Designing a nanobody against an Smr domain-containing protein

Target, an Smr domain-containing protein from a Planctomycetota bacterium: MARGKQDRPWEAQLRVDLHGKNRETAIWATKQAVFDARRRGFTRLEVIVGRGLGTQDGKAILKPVVEKWLHGPEARAAGVRDAQPGPGGGTFRVSVTPPERTVGGS

Starting nanobody, numbered sequentially along its chain: QVQLQESGGGLVQPGGSLRLSCAASGDISNIIDIGWYRQSPGKQRELVATIYSGGATLHVYSVKGRFTISRENAKNAWYLQMNSLKPEDTGVYYCHAFEYDTPDSWGQGTQVTVSS

Structure prediction before any mutation:
């Protein structure tokens, strides 16, 4: 069964485009996108690390740096719940913790 | 607190293009991102796209491939290039700024109407 009514496939709500940025900018933007998503009530981001031309594929340049951050303790503390490679190898599918009202509700 | 002013809205045919502009004034030193929201009749304001100070962009999936946010640093101006416009894109488009330690700032909006 490709998709069931109760089987909610992962669908990006936001597309974050980091291609062509240096590594420091890409990490900073990833952090801000996670914060921004949680503040605005989004939980699923497609993060595009892109492909470079004529060198080591652009995704190879940004991919390991962004992947390391997404799986690290800072990302966990920021609210990243999961990060998996997307189809085609140039993206990450990032899930973040829902807004705070679901934590410690009364 | 930053002040935002939108321009560039109007009436356009389906399949057409439009470029919205947002000019920021006041204290812009604390801006984290500038973005666009839209509000269709009877609906809540929804995010369309945002651009971070380092130039990375964020777009909602529904405008993927059709809309592009950009900025022109020399003018403190931000743009939303809207291509392949559809009647569904009709609405009031608001410029929005997210800033350190302040509430979000909003422009007054510019009308976009996609109609034959």
């Amino acid at each position: 069964m490709a998709r069931g009514k109760q089987d909610r496939p992962w669908e990006a709500q936001l597309r974050v485009d980091l291609h062509g940025k240096n590594r420091e900018t890409a990490i900073w933007a990833t952090k801000q996108a996670v914060f921004d998503a949680r503040r605005r009530g989004f939980t699923r981001l497609e993060v595009i690390v892109g492909r470079g031309l004529g060198t080591q594929d652009g995704k190879a340049i940004l991919k390991p740096v962004v992947e390391k951050w997404l799986h690290g303790p800072e990302a966990r503390a920021a609210g990243v719940r999961d990060a998996q490679p997307g189809p085609g190898g140039g993206t990450f599918r990032v899930s973040v913790t829902p807004p705070e009202r679901t934590v410690g509700g009364s | 607190q930053v002040q935002l002013q939108e321009s560039g809205g109007g009436l356009v045919q389906p399949g057409g293009s439009l470029r919205l502009s947002c000019a920021a004034s006041g204290d812009i030193s604390n801006i984290i991102d500038i973005g666009w929201y839209r509000q269709s009749p009877g609906k809540q304001r929804e995010l369309v796209a945002t651009i971070y100070s380092g130039g990375a962009t964020l777009h909602v999936y529904s405008v993927k491939g059709r809309f592009t946010i950009s900025r022109e640093n020399a003018k403190n101006a931000w743009y939303l290039q809207m291509n392949s416009l559809k009647p569904e894109d009709t609405g009031v488009y608001y410029c929005h700024a997210f800033e350190y330690d302040t509430p979000d700032s909003w422009g007054q909006g510019t009308q976009v109407t996609v109609s034959s």

The structures and binding changes described here are all computed predictions, not measurements.

1. Problem: What does A56L/T57N, in CDR2, do to the binder's affinity? Solution: It lowers predicted affinity, so the starting sequence remains the working design. Binder Ala56 grazes target Asp17, Leu18, Lys21 and Ala29, while binder Thr57 forms a backbone hydrogen bond with target Asp17. The variant cannot be placed reliably, and neither change can be blamed alone.

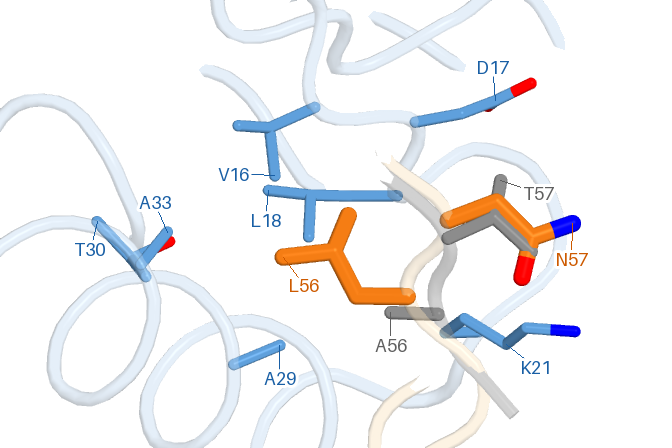
A56L/T57N overlaid on the earlier pose near target Asp17, Leu18 and Lys21, with old side chains gray, new ones orange and target residues blue. These views use one predicted model apiece and draw its polar contacts as dashes; the text follows the consensus of the predictions, so the two can differ.

2. Problem: What is the expected outcome of I34V/A56V/E99L, one change in each CDR? Solution: Binding is likely much improved, and this becomes the working design. Binder Val56 packs against target Leu18, Lys21 and Ala29, which alanine only grazes. Binder positions 34 and 99 make no lasting contact before or after, and framework Tyr61 loses its hydrogen bond to target Glu46. Better nonpolar packing by valine is a plausible cause, though this design does not isolate it.

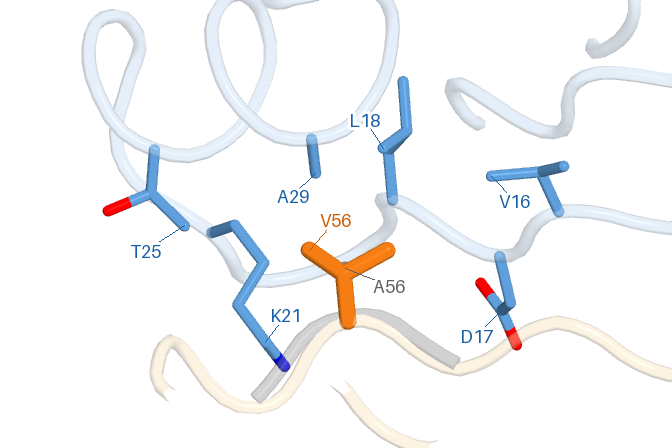
A56V among target Leu18, Lys21 and Ala29.

3. Problem: Does G54L, in CDR2, bind better or worse than the working design? Solution: Worse; predicted binding drops. Binder Gly54 lightly touches target Lys21 and Thr25, whereas leucine rests against target Thr25 and Trp28. The added packing does not pay, perhaps because the loop needs glycine's small size or backbone freedom.

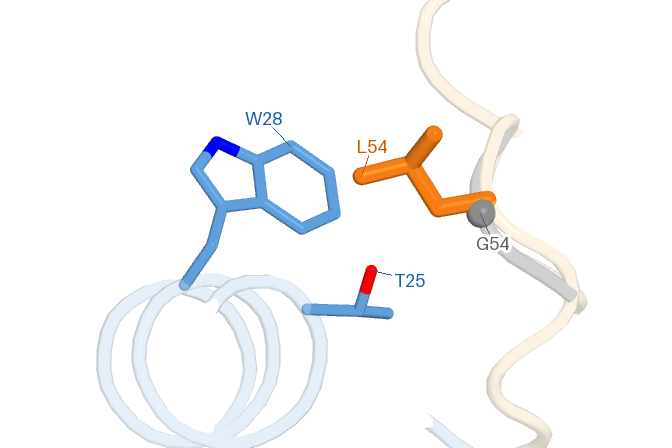
G54L beside target Thr25 and Trp28.

4. Problem: What does Y52F/V56G, in CDR2, do to affinity? Solution: It sharply lowers predicted affinity. Binder Tyr52 lies against target Trp28, Gln32 and Asp36 and hydrogen-bonds to that aspartate. Phenylalanine lacks the hydroxyl, and glycine removes binder Val56's packing side chain. Either loss could matter, but no dependable pose emerges.

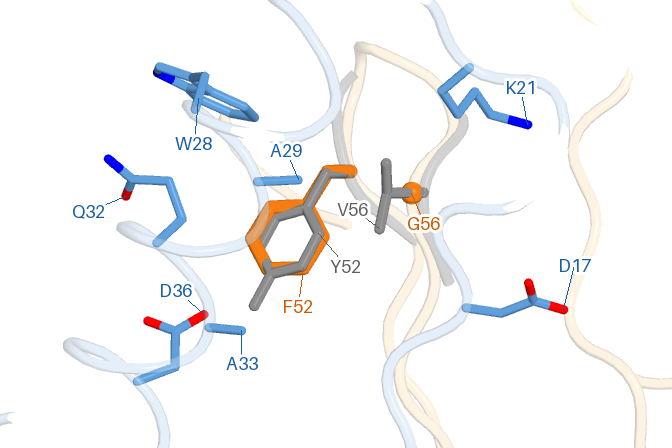
Y52F/V56G overlaid on the earlier pose near target Lys21, Trp28, Gln32 and Asp36.

5. Problem: How is F98W, in CDR3, expected to compare with the working design? Solution: Binding is likely impaired. Binder Phe98 leans on target Arg39, while tryptophan meets target Phe35 and Asp36 instead. The larger ring may fit this edge of the interface less comfortably.

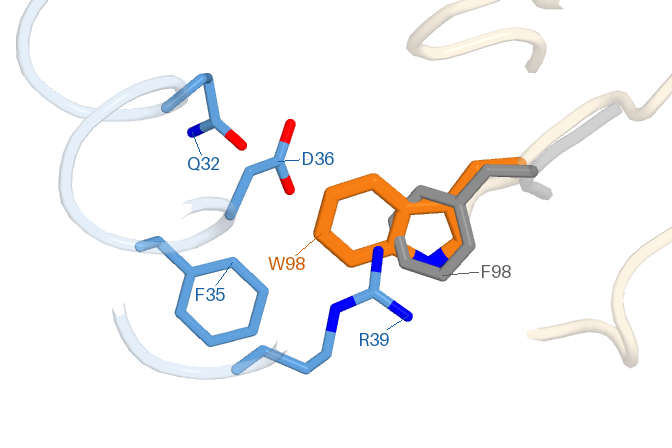
F98W with target Phe35, Asp36 and Arg39.

6. Problem: Would G54A/L58F, in CDR2, bind better or worse? Solution: Far worse, by prediction. Binder Gly54 skims target Lys21 and Thr25, and binder Leu58 nestles against target Leu14, Val16 and Ala33. Phenylalanine may overfill that nonpolar patch, or alanine may strain the loop. With two changes and no reliable pose, the cause stays open.

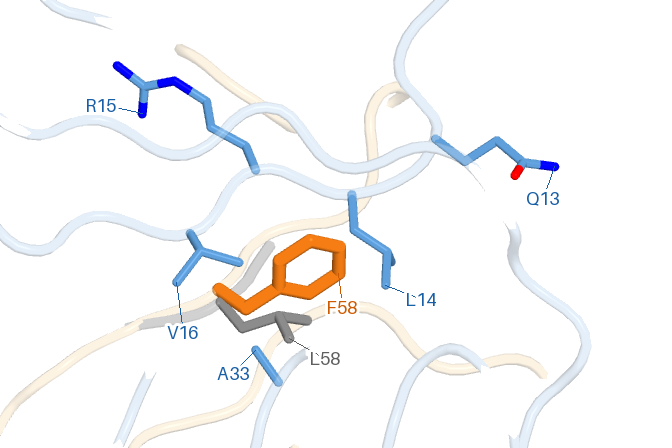
L58F overlaid on the earlier pose near target Leu14, Val16 and Ala33.

7. Problem: What does Y52G do to affinity? Solution: It greatly lowers modelled affinity. Glycine keeps none of binder Tyr52's contacts with target Trp28, Gln32 and Asp36, and the binder adopts a different pose. This suggests that the tyrosine anchors CDR2 on the target helix.

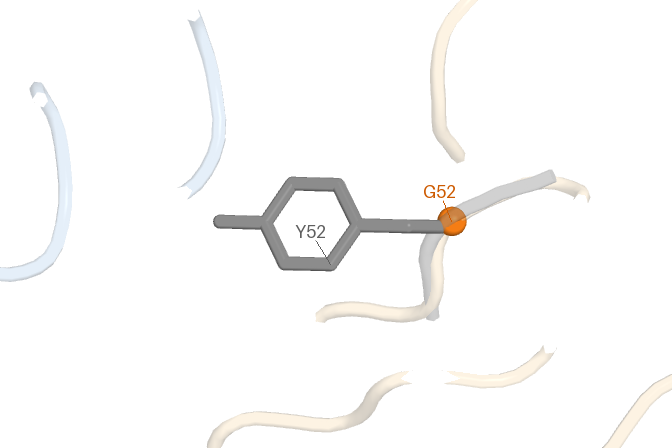
Y52G with the old binder overlaid on the new pose and no target residue close enough to draw.

8. Problem: What outcome is expected for S53N/G55M, in CDR2? Solution: Binding is likely much impaired. Binder Ser53 just reaches target Trp28, and binder Gly55 brushes target Lys21. Larger side chains may disturb the loop, but the variant's placement is too uncertain to show how.

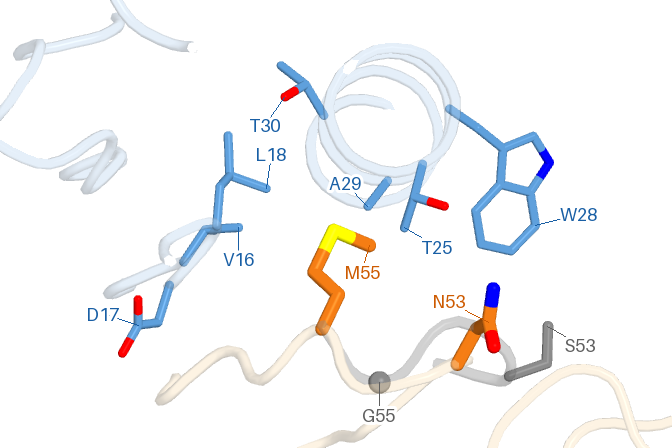
S53N/G55M overlaid on the earlier pose near target Leu18, Thr25 and Trp28.

9. Problem: Does V56A bind better or worse than the working design? Solution: Much worse; predicted binding falls steeply and no reliable pose remains. Alanine lacks the branches that binder Val56 sets against target Leu18, Lys21 and Ala29. Since I34V and E99L are still present, this reversal isolates valine's importance in the working design.

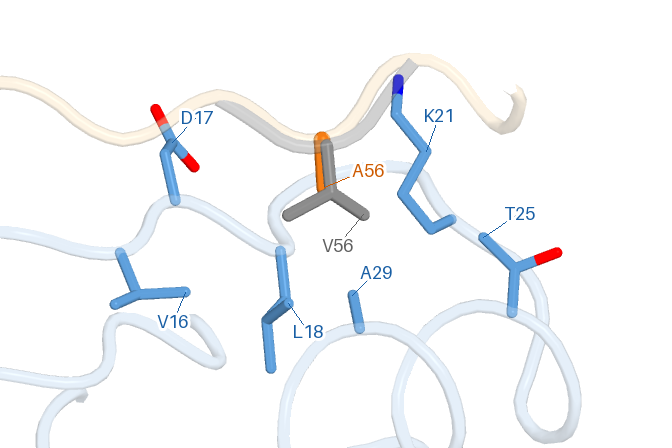
V56A among target Leu18, Lys21 and Ala29.

10. Problem: What does D33K/G55K/Y100Q, spanning the three CDRs, do to affinity? Solution: It lowers predicted affinity severely. Binder Asp33 sits near the like-charged target Asp36, binder Gly55 grazes target Lys21, and binder Tyr100 has no stable contact. Lysine might relieve repulsion at 33 yet create it at 55, though there is no trustworthy pose to check.

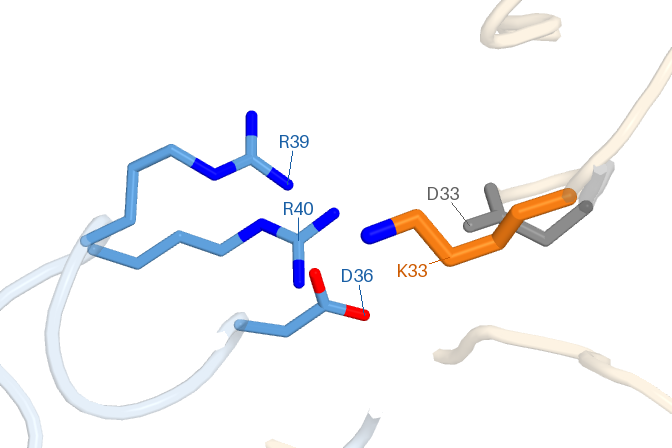
D33K overlaid on the earlier pose near target Asp36, Arg39 and Arg40.

11. Problem: What is the expected outcome of Y100K, in CDR3? Solution: Binding is likely improved, and the change joins the working design. Neither tyrosine nor lysine holds a steady contact with the target here, so the contacts do not explain the gain.

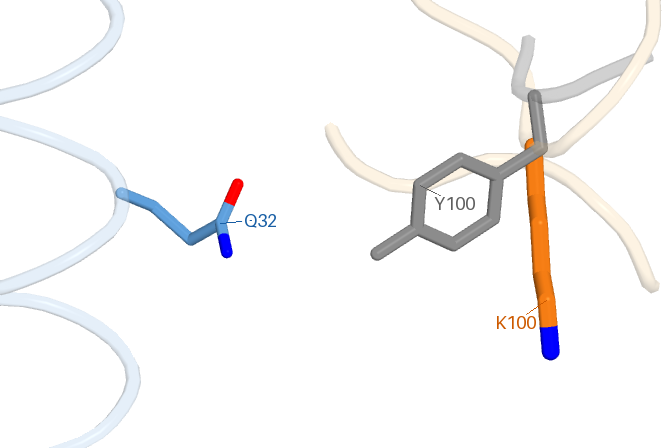
Y100K near target Gln32.

12. Problem: Would I32F/D33L/Y52F, in CDR1 and CDR2, bind better or worse? Solution: Far worse, by prediction. Binder Ile32 packs against target Trp28, and binder Asp33 and Tyr52 both lie near target Asp36. Any relief from removing the like charge may be outweighed by a bulky ring at 32 or the missing hydroxyl at 52. No convincing pose is found.

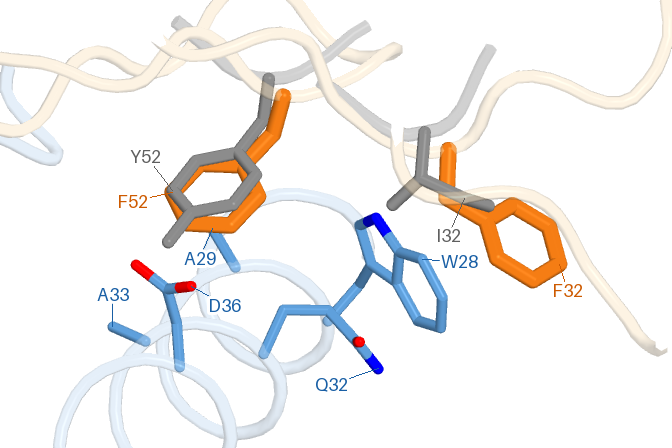
I32F/Y52F with target Trp28, Gln32 and Asp36.

13. Problem: What does F98L/D101G, in CDR3, do to affinity? Solution: It raises predicted affinity, and both changes enter the working design. Binder Phe98 by now only grazes target Arg39, and leucine makes no lasting contact. Nor does binder position 101, before or after. The contacts leave the gain unexplained, and neither change earns sole credit.

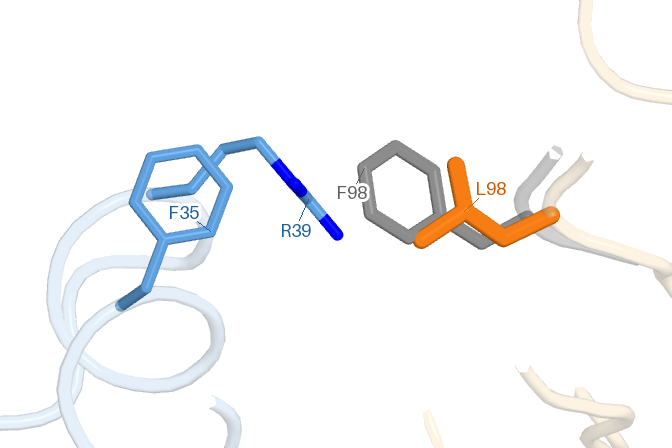
F98L near target Phe35 and Arg39.

14. Problem: How is D33L/Y52F/V56A expected to compare with the working design? Solution: Binding is likely much impaired. Binder Leu33 sheds the like-charge pairing but finds no steady partner. Binder Phe52 packs against target Trp28, Ala29, Gln32 and Ala33 without the hydrogen bond to target Asp36, and binder Ala56 keeps only target Leu18. These losses plausibly outweigh new packing between framework Tyr37 and target Arg40.

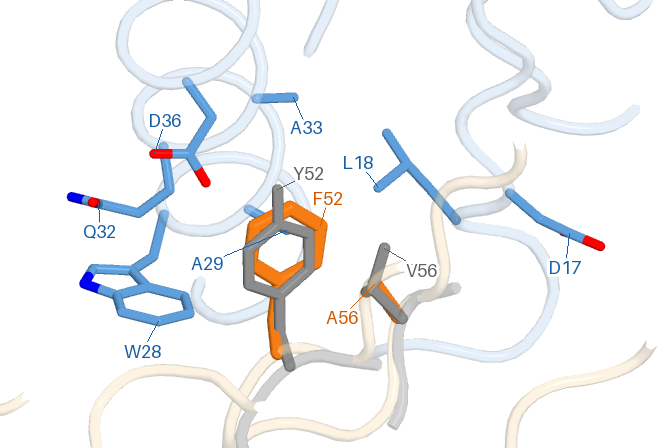
Y52F/V56A with target Leu18, Trp28, Gln32 and Asp36.

15. Problem: Does G54D bind better or worse? Solution: Much worse; computed binding drops steeply, leaving no dependable pose. Aspartate replaces a glycine that only skims target Lys21 and Thr25. Since leucine also loses here, the loop may need glycine itself, with charge perhaps adding a further cost.

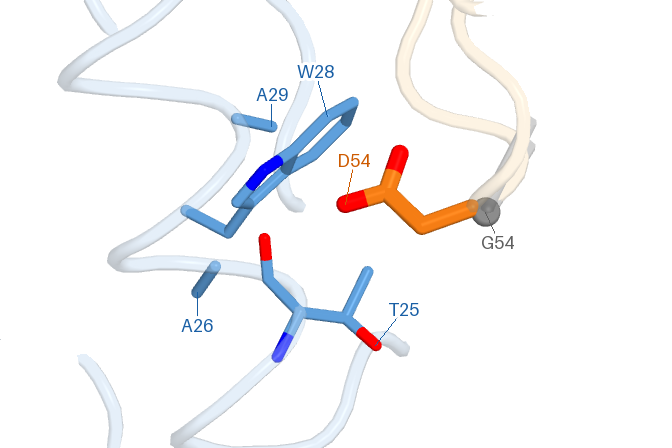
G54D overlaid on the earlier pose near target Thr25, Ala26, Trp28 and Ala29.

16. Problem: What does Y52N do to affinity? Solution: It greatly lowers predicted affinity, and the binder cannot be placed with confidence. Asparagine can form hydrogen bonds, but probably lacks the reach and broad surface that binder Tyr52 offers target Trp28, Gln32 and Asp36.

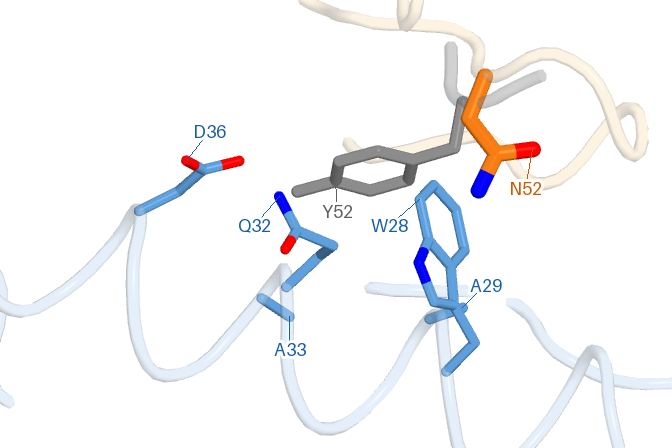
Y52N with target Trp28, Gln32 and Asp36.

17. Problem: What outcome is expected for G55F? Solution: Binding is likely much impaired. Binder Gly55 makes only glancing contact with target Lys21, and the variant has no reliable pose. The designs carrying methionine or lysine here also lose heavily, which fits a need for a small or flexible residue.

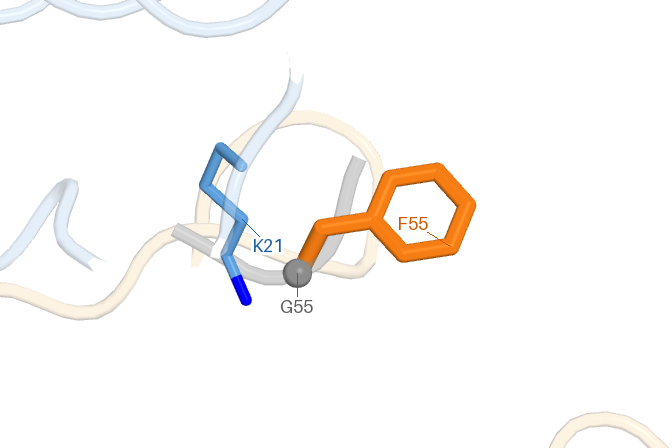
G55F beside target Lys21.

The best design overall is design 13, which carries I34V/A56V/F98L/E99L/Y100K/D101G. Its interface is confidently modelled, and it is predicted to bind far better than the start.

Final sequence: QVQLQESGGGLVQPGGSLRLSCAASGDISNIIDVGWYRQSPGKQRELVATIYSGGVTLHVYSVKGRFTISRENAKNAWYLQMNSLKPEDTGVYYCHALLKGTPDSWGQGTQVTVSS

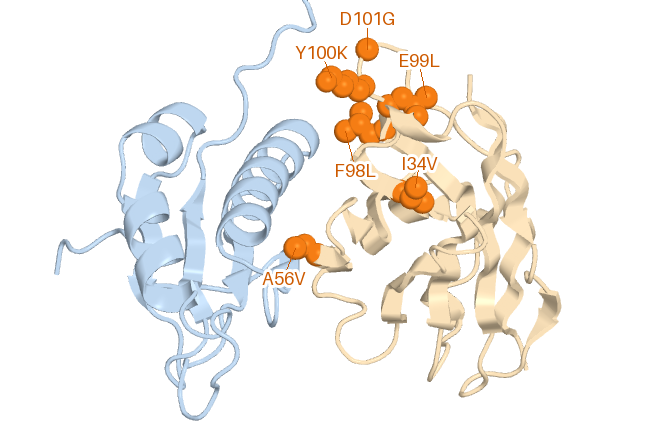
The whole final complex, with the target pale blue, the binder pale orange and side chains that differ from the start as orange spheres.

Against this target, the predictions favor an interface carried by CDR2. They prefer tyrosine at binder position 52, for aromatic packing on the target helix and a hydrogen bond to target Asp36, although the hydroxyl is never tested alone. At 56 they favor valine, compact and branched, against target Leu18, Lys21 and Ala29. Binder Leu58 covers target Leu14, Val16 and Ala33 with an aliphatic side chain.

Around this core, binder Thr57, His59 and Tyr61 form backbone hydrogen bonds with target Asp17, Arg15 and Gln13, respectively. Binder Ile32 meets target Trp28, and binder Tyr37 and Leu47 engage target Arg40. In CDR3, the predictions favor Lys100 and the Leu98/Gly101 pair, for reasons the contacts do not reveal.

The predictions argue against replacing binder Gly54 or Gly55, shrinking Tyr52 or Val56, and putting tryptophan at 98. Designs with larger residues at binder positions 32, 53, 56 or 58 also fare worse, but each includes other changes, so those warnings are less certain.